The target was a phosphotransferase from Paenibacillus larvae, possibly a single domain of it.

Target sequence: MDVHMHSIQDEIMETLSAILSLQVLDAVPIHRGWLNLKWKVITDEGVMFVKQYSAERCQNIDLSEIYLTLRFQEFLHHSGIPCPLPIAKSGNLLHQTPGGQRFVVMPFCPGKWSSRAS

Starting minibinder sequence: MTDEQKKRIVKQLADNIVAWLEISLDPEERKEALKLLIRALRKMAKGKSVEAGYDAFEDSDFFLDELED

Structure prediction before any mutation:
Amino acid sequence: MDVHMHSIQDEIMETLSAILSLQVLDAVPIHRGWLNLKWKVITDEGVMFVKQYSAERCQNIDLSEIYLTLRFQEFLHHSGIPCPLPIAKSGNLLHQTPGGQRFVVMPFCPGKWSSRAS
Amino acid sequence: MTDEQKKRIVKQLADNIVAWLEISLDPEERKEALKLLIRALRKMAKGKSVEAGYDAFEDSDFFLDELED
């Protein structure tokens, strides 16, 4: 299980680097929450939060529930609730590795959660 | 959508956010943010549909009336 987690970590970080065109500098596991593997990922483009959807828990997964969750999170973010906006690539919020691992990526917002651009 | 689906979605949403809040915000911001998040999640979990909770959240201040700290 622990060896399997490290292999999953490497697989996801490699895919993350490729799809977002960034360099992963470090990935620190987060042992918070209830369900799935999570990492704080240090990159050359900033700090990111990554969550993997377990293949064992996703065997009979209703992907529509995952997408609805992510869409609702987008709604909460735009409504001023302090939560991150999931990062999309080519319109997809739920990313997938060549090995079939599914994950979501979110940026950290230092300071106020409704970070100010410009 | 069934009540069980709503509960799973709420739990997944909380799982996405809680760890992020703890490592991303300072303690004062985290306390305020968590309060607002808990209010939204409780409204969704009280048997309202995700769509109904979604609509109630958009409809203004009513979502704040349904939560407890």
């Amino acid at each position: 299980m622990d060896v399997h987690m490290h292999s999953i970590q490497d697989e996801i970080m490699e895919t993350l680097s490729a799809i977002l065109s960034l360099q992963v500098l470090d990935a620190v596991p987060i042992h918070r929450g209830w369900l799935n593997l999570k990492w704080k990922v240090i990159t050359d483009e900033g700090v990111m939060f990554v969550k993997q959807y377990s293949a064992e828990r996703c065997q009979n997964i209703d992907l529509s529930e995952i997408y609805l969750t992510l869409r609702f999170q987008e709604f909460l973010h735009h409504s001023g609730i302090p939560c991150p906006l999931p990062i999309a690539k080519s319109g997809n919020l739920l990313h997938q590795t060549p090995g079939g691992q599914r994950f979501v990526v979110m940026p950290f917002c230092p300071g106020k959660w409704s970070s100010r651009a410009s | 959508m069934t009540d069980e689906q709503k509960k799973r979605i709420v739990k997944q949403l909380a799982d996405n956010i809680v760890a992020w809040l703890e490592i991303s915000l300072d303690p004062e911001e985290r306390k305020e943010a968590l309060k607002l998040l808990i209010r939204a999640l409780r409204k969704m979990a009280k048997g309202k549909s995700v769509e109904a909770g979604y609509d109630a959240f958009e409809d203004s201040d009513f979502f704040l009336d349904e939560l407890e700290d």

All structures and outcomes described here came from computer models, and none was checked by experiment.

## Step 1: A14L, A19F, F57M

Three binder residues changed together. In helix 1, A14 only grazed target W34, while A19 lay against target K38 and F49. F57, in a loop, had no lasting target contact.

Predicted binding was essentially unchanged, so the starting sequence remained the working design. L14 rested on target W34, F19 added target R32 and G33, and M57 reached target F72 and F75. Elsewhere some contacts formed and others disappeared, including that of binder W20 with target F49. The gains and losses may have offset each other.

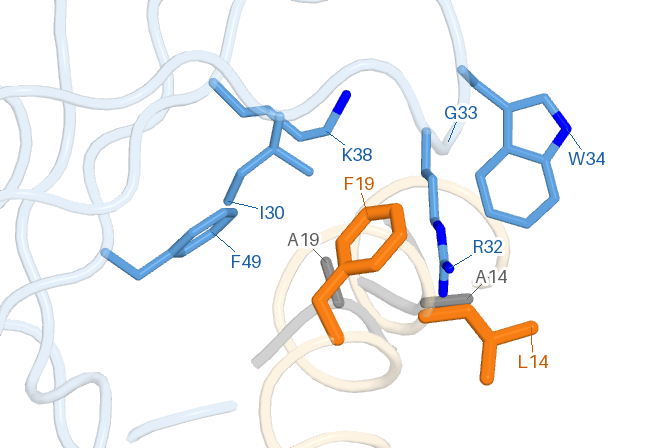
A19F and A14L near target R32, W34, K38 and F49, with old side chains in gray, new ones in orange and target residues in blue. Only one of the repeated predictions is pictured each time, with dashes for its possible hydrogen bonds; the description keeps to bonds found in a majority of the models.

## Step 2: I23V

Binder I23, in helix 1, touched target I30 and F108. Shortening it to valine made no real difference to predicted binding, and the edit was not kept. V23 held both contacts and added target F49, which suggested that either branched hydrophobic side chain could serve this patch.

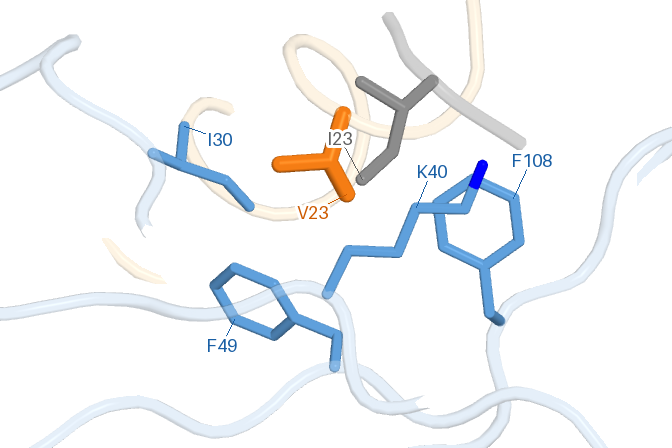
I23V beside target I30, K40, F49 and F108.

## Step 3: L36E

This edit put a negative charge in binder helix 2, where L36 had only brushed target P82. Predicted binding stayed about level, and leucine was retained. E36 lay against target P82 and W113 but formed no salt bridge, so its charge probably had little to contribute in this pose.

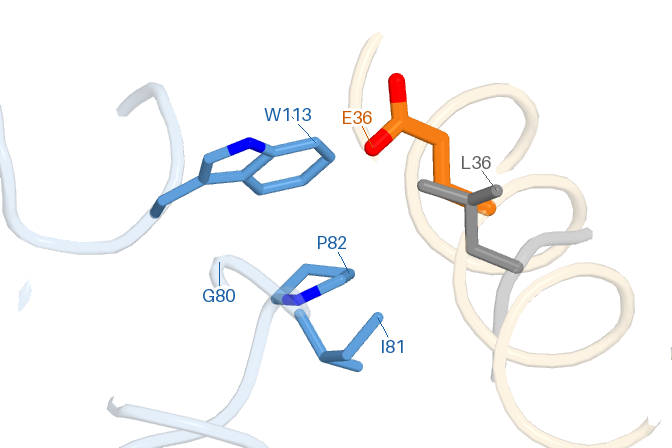
L36E with target G80, I81, P82 and W113.

## Step 4: W20F, I23V, S24F

These edits clustered at the end of binder helix 1. W20 had contacted target F49, P84, F108 and C109 and donated a hydrogen bond to the backbone of target P107. I23 had touched target I30 and F108, and S24 only F108.

Predicted binding improved, and the variant became the working design. The pose shifted, placing F20 among target F49, P84, M106, P107, F108 and W113. V23 met target I30, K40 and F49, while F24 spread across target K40, V47, M48, F49 and F108. Binder L25 also reached target F108, although binder D15 lost its salt bridges to target K38 and K51, and binder Q5 its hydrogen bond to target E65.

Burying more nonpolar surface around target F49 and F108 plausibly outweighed the lost polar bonds. I23V had been neutral alone, but the gain could not be assigned to any single edit.

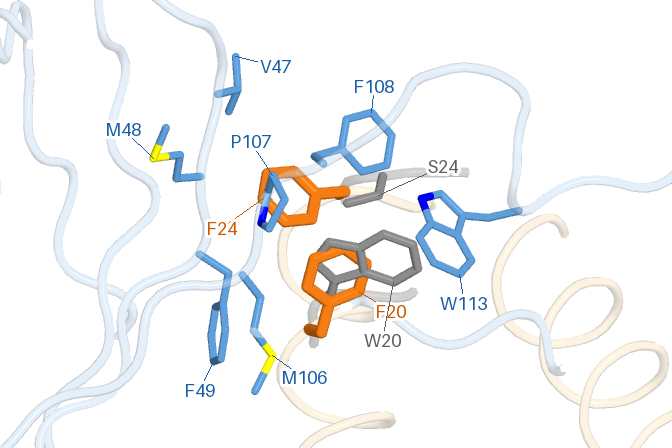
W20F and S24F among target V47, M48, F49, M106, P107, F108 and W113.

## Step 5: E22Y

Binder E22, in helix 1, by now made only marginal contact with target R32. Replacing it with tyrosine was expected to hurt binding, and the edit was dropped. Y22 leaned on target R32, while binder A33 lost contact with target W113. Removing a negative charge near the arginine may have cost more than the ring returned.

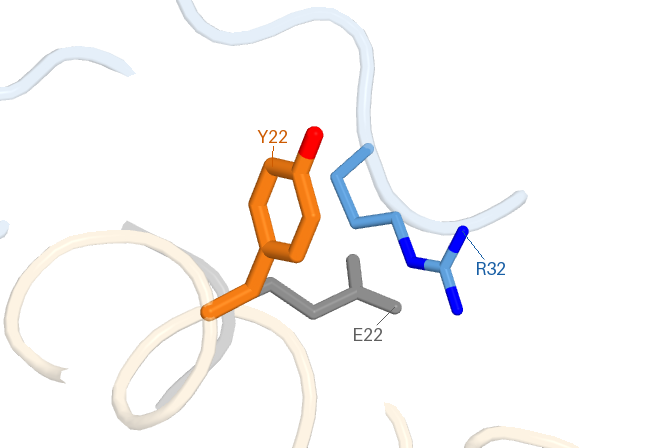
E22Y next to target R32.

## Step 6: V23Q

Glutamine replaced binder V23, the helix 1 residue nestled against target I30, K40 and F49. Predicted binding was greatly reduced, so valine stayed. The variant could not be placed reliably on the target, leaving its contacts unknown. Since isoleucine and valine had both been tolerated, a polar amide was probably a poor match for this largely nonpolar patch.

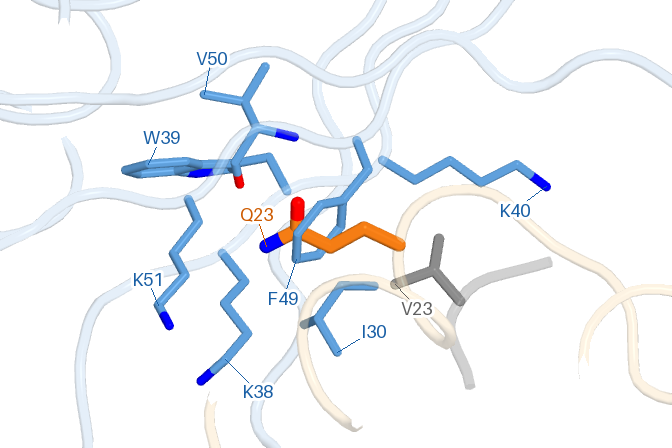
V23Q, overlaid on the earlier design's pose, near target I30, K38, K40 and F49.

## Step 7: I9L, V23Y, E29Y

In binder helix 1, I9 had rested on target L68 and T69, and V23 on target I30, K40 and F49. E29, in helix 2, had skimmed target W113.

Together the edits were expected to hurt binding severely, and none was carried forward. No trustworthy pose emerged. A bulky tyrosine at the already sensitive position 23 was a plausible cause, though the other two edits could not be excluded.

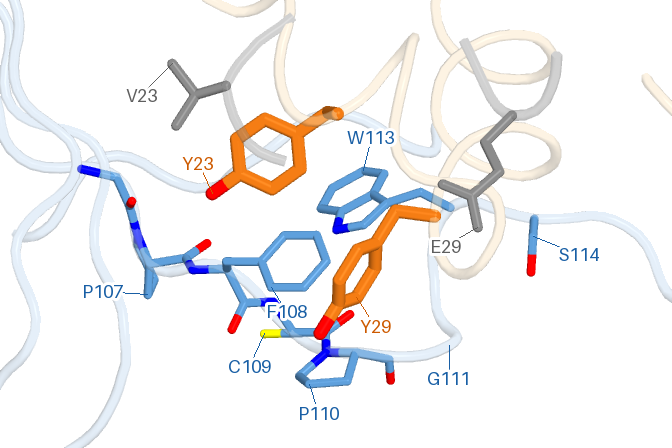
V23Y and E29Y, overlaid on the earlier design's pose, with target residues M106 to G111, W113 and S114.

## Step 8: L25S, E32Q, L36F

Binder L25, in the loop after helix 1, had touched target F108. In helix 2, E32 had formed a hydrogen bond with target S115, which binder L36 also contacted.

The combination reduced predicted binding and was set aside. F36 reached target P82, W113 and A117, but neither S25 nor Q32 held on to the target. The new aromatic contacts apparently did not make up for those losses, although the individual effects were not separated.

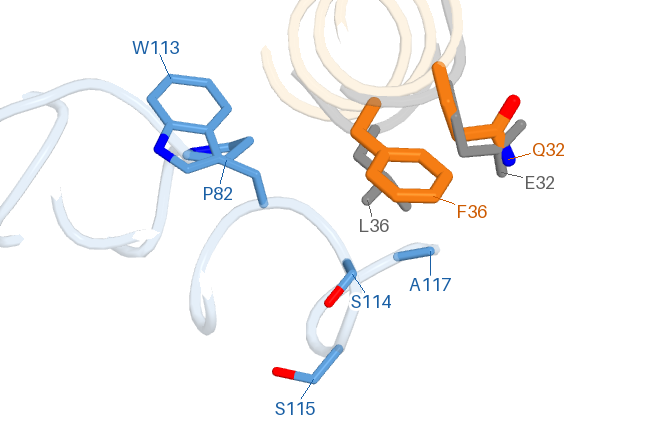
L36F and E32Q near target P82, W113, S115 and A117.

## Step 9: N16E, F20I, F63I

In binder helix 1, N16 had hydrogen bonded to target K51 and Q73 and touched target M106, while F20 sat among target F49, P84, M106, P107, F108 and W113. F63, in helix 3, had contacted target L68.

A large reduction in predicted binding followed, and the working design was kept. The model found no dependable placement for the variant. Glutamate cannot donate hydrogen bonds as asparagine does, and isoleucine lacks phenylalanine's broad ring, so either edit might have disrupted the middle of the interface. A contribution from F63I remained possible.

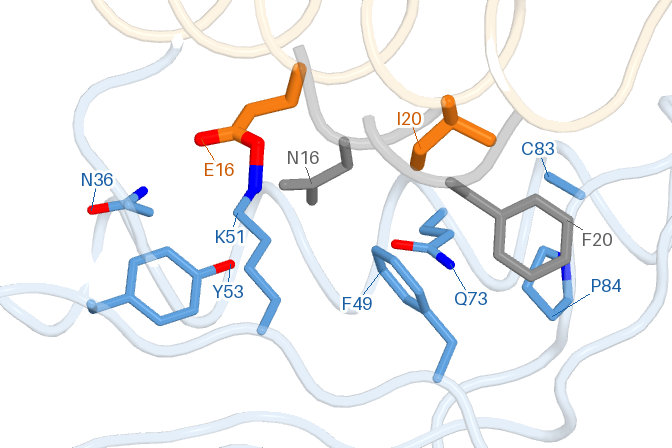
F20I and N16E with target F49, K51, Q73, C83 and P84.

## Step 10: L13D, F24L, L25F

Binder L13, in helix 1, had lain against F72, Q73 and L76 on a target helix. Farther along, F24 had covered target K40, V47, M48, F49 and F108, and the loop residue L25 also touched target F108.

Predicted binding was sharply reduced, and all three edits were discarded. The pose was too uncertain for contacts to be read. Burying an aspartate against nonpolar side chains is usually costly and offered one explanation, but exchanging the residues at 24 and 25 could also have spoiled the fit.

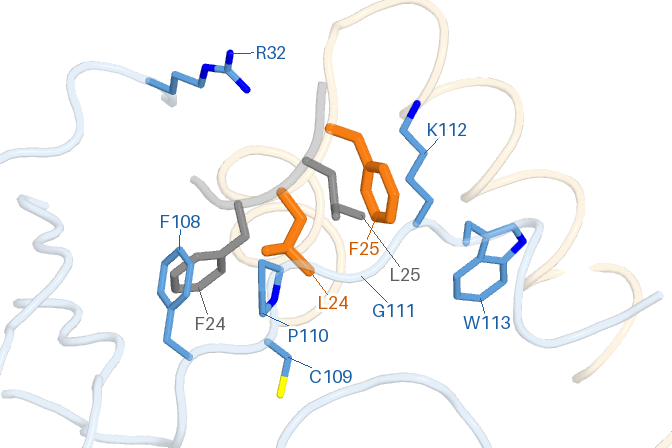
F24L and L25F with target R32 and the stretch from F108 to W113.

## Step 11: A19E

Binder A19, in helix 1, sat against target K38 and F49. With glutamate there, predicted binding improved, and the edit joined the working design.

E19 kept both contacts and added a salt bridge to target K51, although binder A33 slipped off target W113. That lysine had lost its pairing with binder D15 in step 4, so restoring an acidic partner probably explained the gain. Phenylalanine at 19 had brought no net benefit as part of step 1, consistent with charge mattering more than bulk.

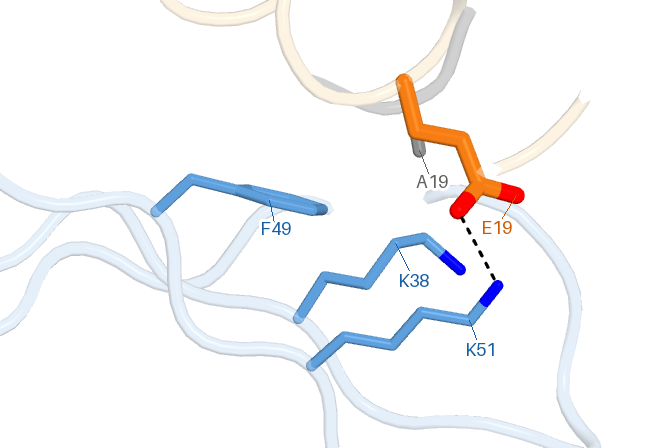
A19E beside target K38, F49 and K51.

## Step 12: F63M

In the current working design, binder F63 in helix 3 made no persistent contact with the target. Methionine left predicted binding about where it was and was not adopted. M63 did not engage the target either, which likely accounted for the lack of effect.

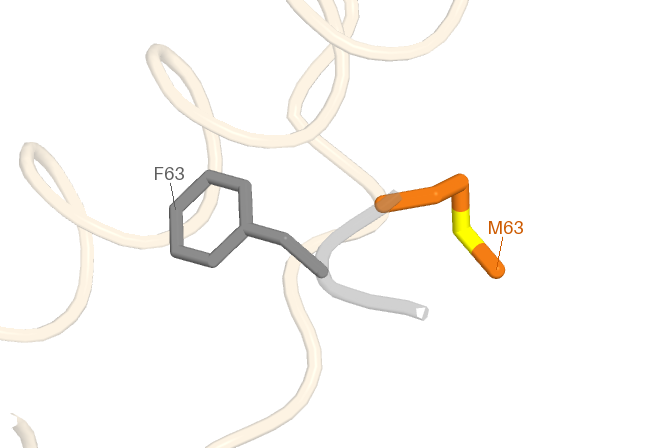
F63M, with the old binder overlaid on the new pose and no target residue near enough to draw.

## Step 13: L36E

The helix 2 edit from step 3 came up again, with binder L36 once more only grazing target P82. It was expected to help binding and was carried forward.

E36 now lay along target R116 and formed a salt bridge with it. The same glutamate had found no charged partner in the starting design. The intervening edits, perhaps through the shift in pose, seemed to have brought the arginine within reach, illustrating how an edit's value can depend on the rest of the design.

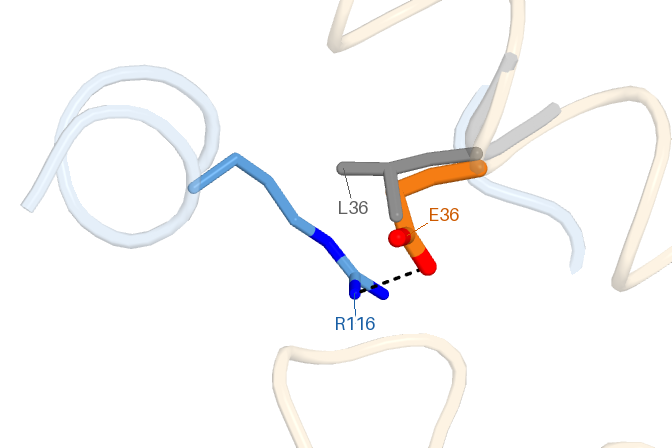
L36E next to target R116.

## Step 14: I17A

Binder I17, in helix 1, touched target C83 and was trimmed to alanine. This greatly reduced predicted binding, so isoleucine stayed. A17 no longer reached the target. The lost contact alone seemed modest for so large an effect, and the smaller side chain may also have left a cavity that unsettled neighboring interface residues.

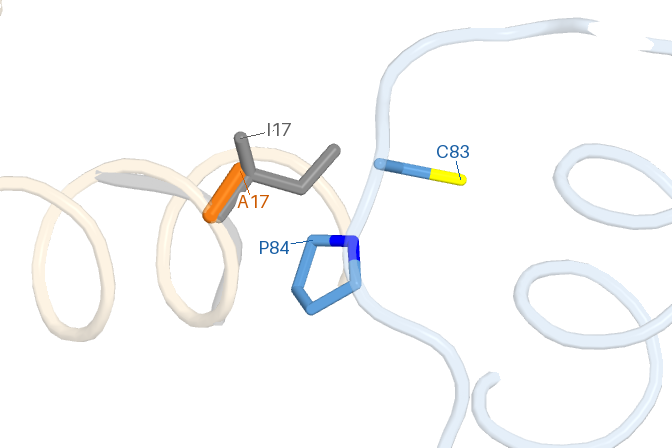
I17A beside target C83 and P84.

## Step 15: E28K

This edit reversed the charge of binder E28, a helix 2 residue with no stable target contact. Predicted binding was effectively unchanged, and the edit was left out. K28 also stayed clear of the target, presumably too distant for its charge to matter.

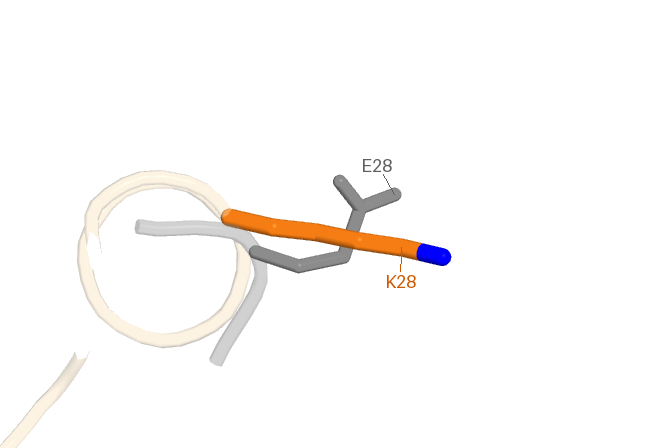
E28K, with no target residue close enough to show.

## Step 16: L13A, L21M, A33S

Binder L13 in helix 1 had contacted target F72, Q73 and L76. L21, in the same helix, and A33, in helix 2, had both rested on target W113.

The set was expected to hurt binding and was not kept. A13 retained only target F72, whereas M21 and S33 stayed on target W113, with S33 adding a hydrogen bond. Some contacts appeared elsewhere, but binder L37 lost target P82, and binder L41 lost target L76 and I81. Looser hydrophobic packing after shrinking L13 seemed the likeliest cause, though that edit was never tried alone.

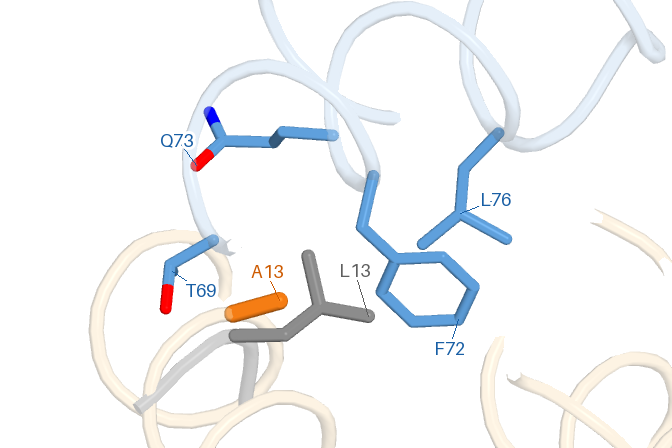
L13A with target T69, F72, Q73 and L76.

## Step 17: E58D

Binder E58 lay in a loop, without any regular contact with the target. Shortening it to aspartate was expected neither to help nor to hurt, and the working design stood. D58 kept the charge and remained off the interface, so the target probably faced much the same surface.

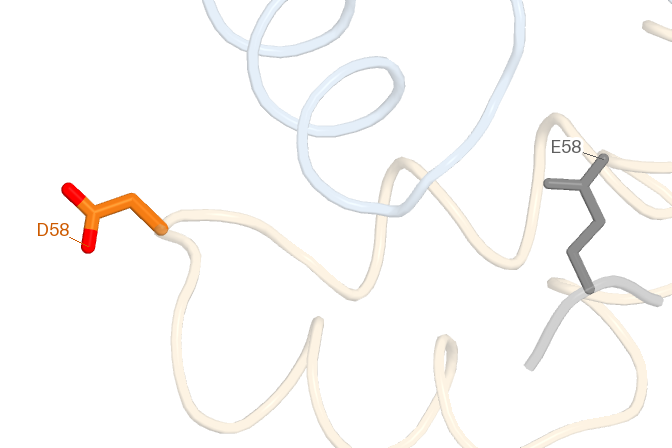
E58D, with the old binder superimposed on the new pose and no target residue in drawing range.

## Step 18: D55T

Threonine replaced binder D55, another loop residue that did not engage the target. No appreciable change in predicted binding resulted, and aspartate was retained. T55 likewise found no partner. Binder E19 gained a salt bridge to target K38, but this brought no evident benefit.

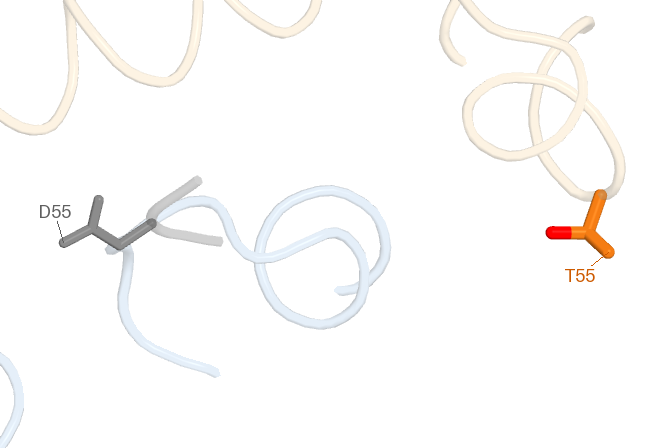
D55T, with the old binder placed on the new pose and no target residue near enough to appear.

## Step 19: E58T

This edit removed the charge from binder loop residue E58, which had no sustained target contact. Predicted binding was again about unchanged, and the edit was not taken up. T58 stayed off the interface, while binder L41 lost contact with target L76. Together with E58D, this suggested that position 58 had little influence.

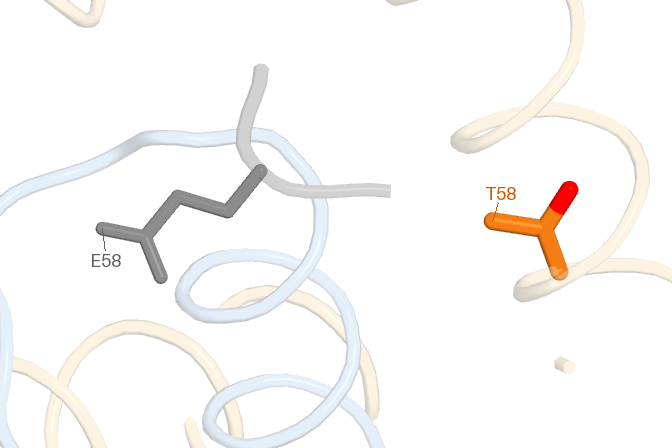
E58T, with the old binder overlaid on the new pose and no target residue close enough to include.

## The resulting design

The best design carried A19E, W20F, I23V, S24F and L36E. Its predicted binding was greatly improved over the start, and its interface was modelled with confidence.

Final sequence: MTDEQKKRIVKQLADNIVEFLEVFLDPEERKEALKELIRALRKMAKGKSVEAGYDAFEDSDFFLDELED

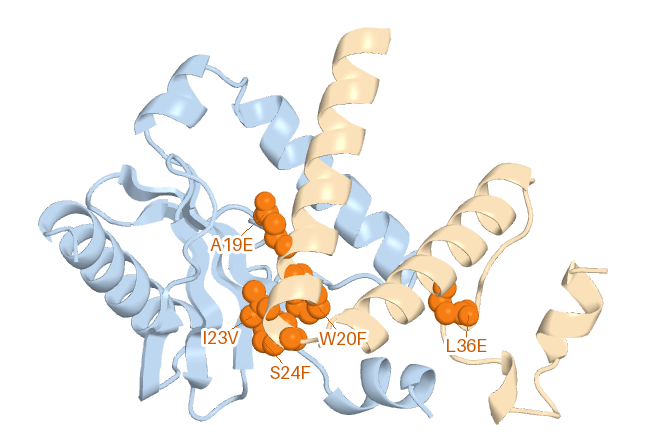
The whole final complex, with the target in pale blue, the binder in pale orange and side chains that differ from the start as orange spheres.

## What the predictions favored

The predictions favored a hydrophobic face on binder helix 1, with leucine at 13 against target F72 and L76, and isoleucine at 17 against target C83. Phenylalanines at 20 and 24, introduced together, covered the surface around target F49 and F108. Position 23 suited a branched nonpolar residue beside target I30. In helix 2, binder L37, A40, L41 and M44 extended the nonpolar contact over target L76, I81 and P82.

Around this core, the models preferred matched polar groups. Glutamates at binder 19 and 36 each improved predicted binding when paired with target K51 and R116, respectively. Binder N16 kept its hydrogen bonds to target K51 and Q73, and binder R8 its salt bridge to target E65, though neither was edited alone.

The clearest things to avoid were a polar side chain at binder 23, truncation at 17, and trading the acid at 22 for tyrosine. Combined edits also argued, less directly, against a small or charged residue at 13. Edits away from the interface, at binder 28, 55, 58 and 63, offered no predicted gain.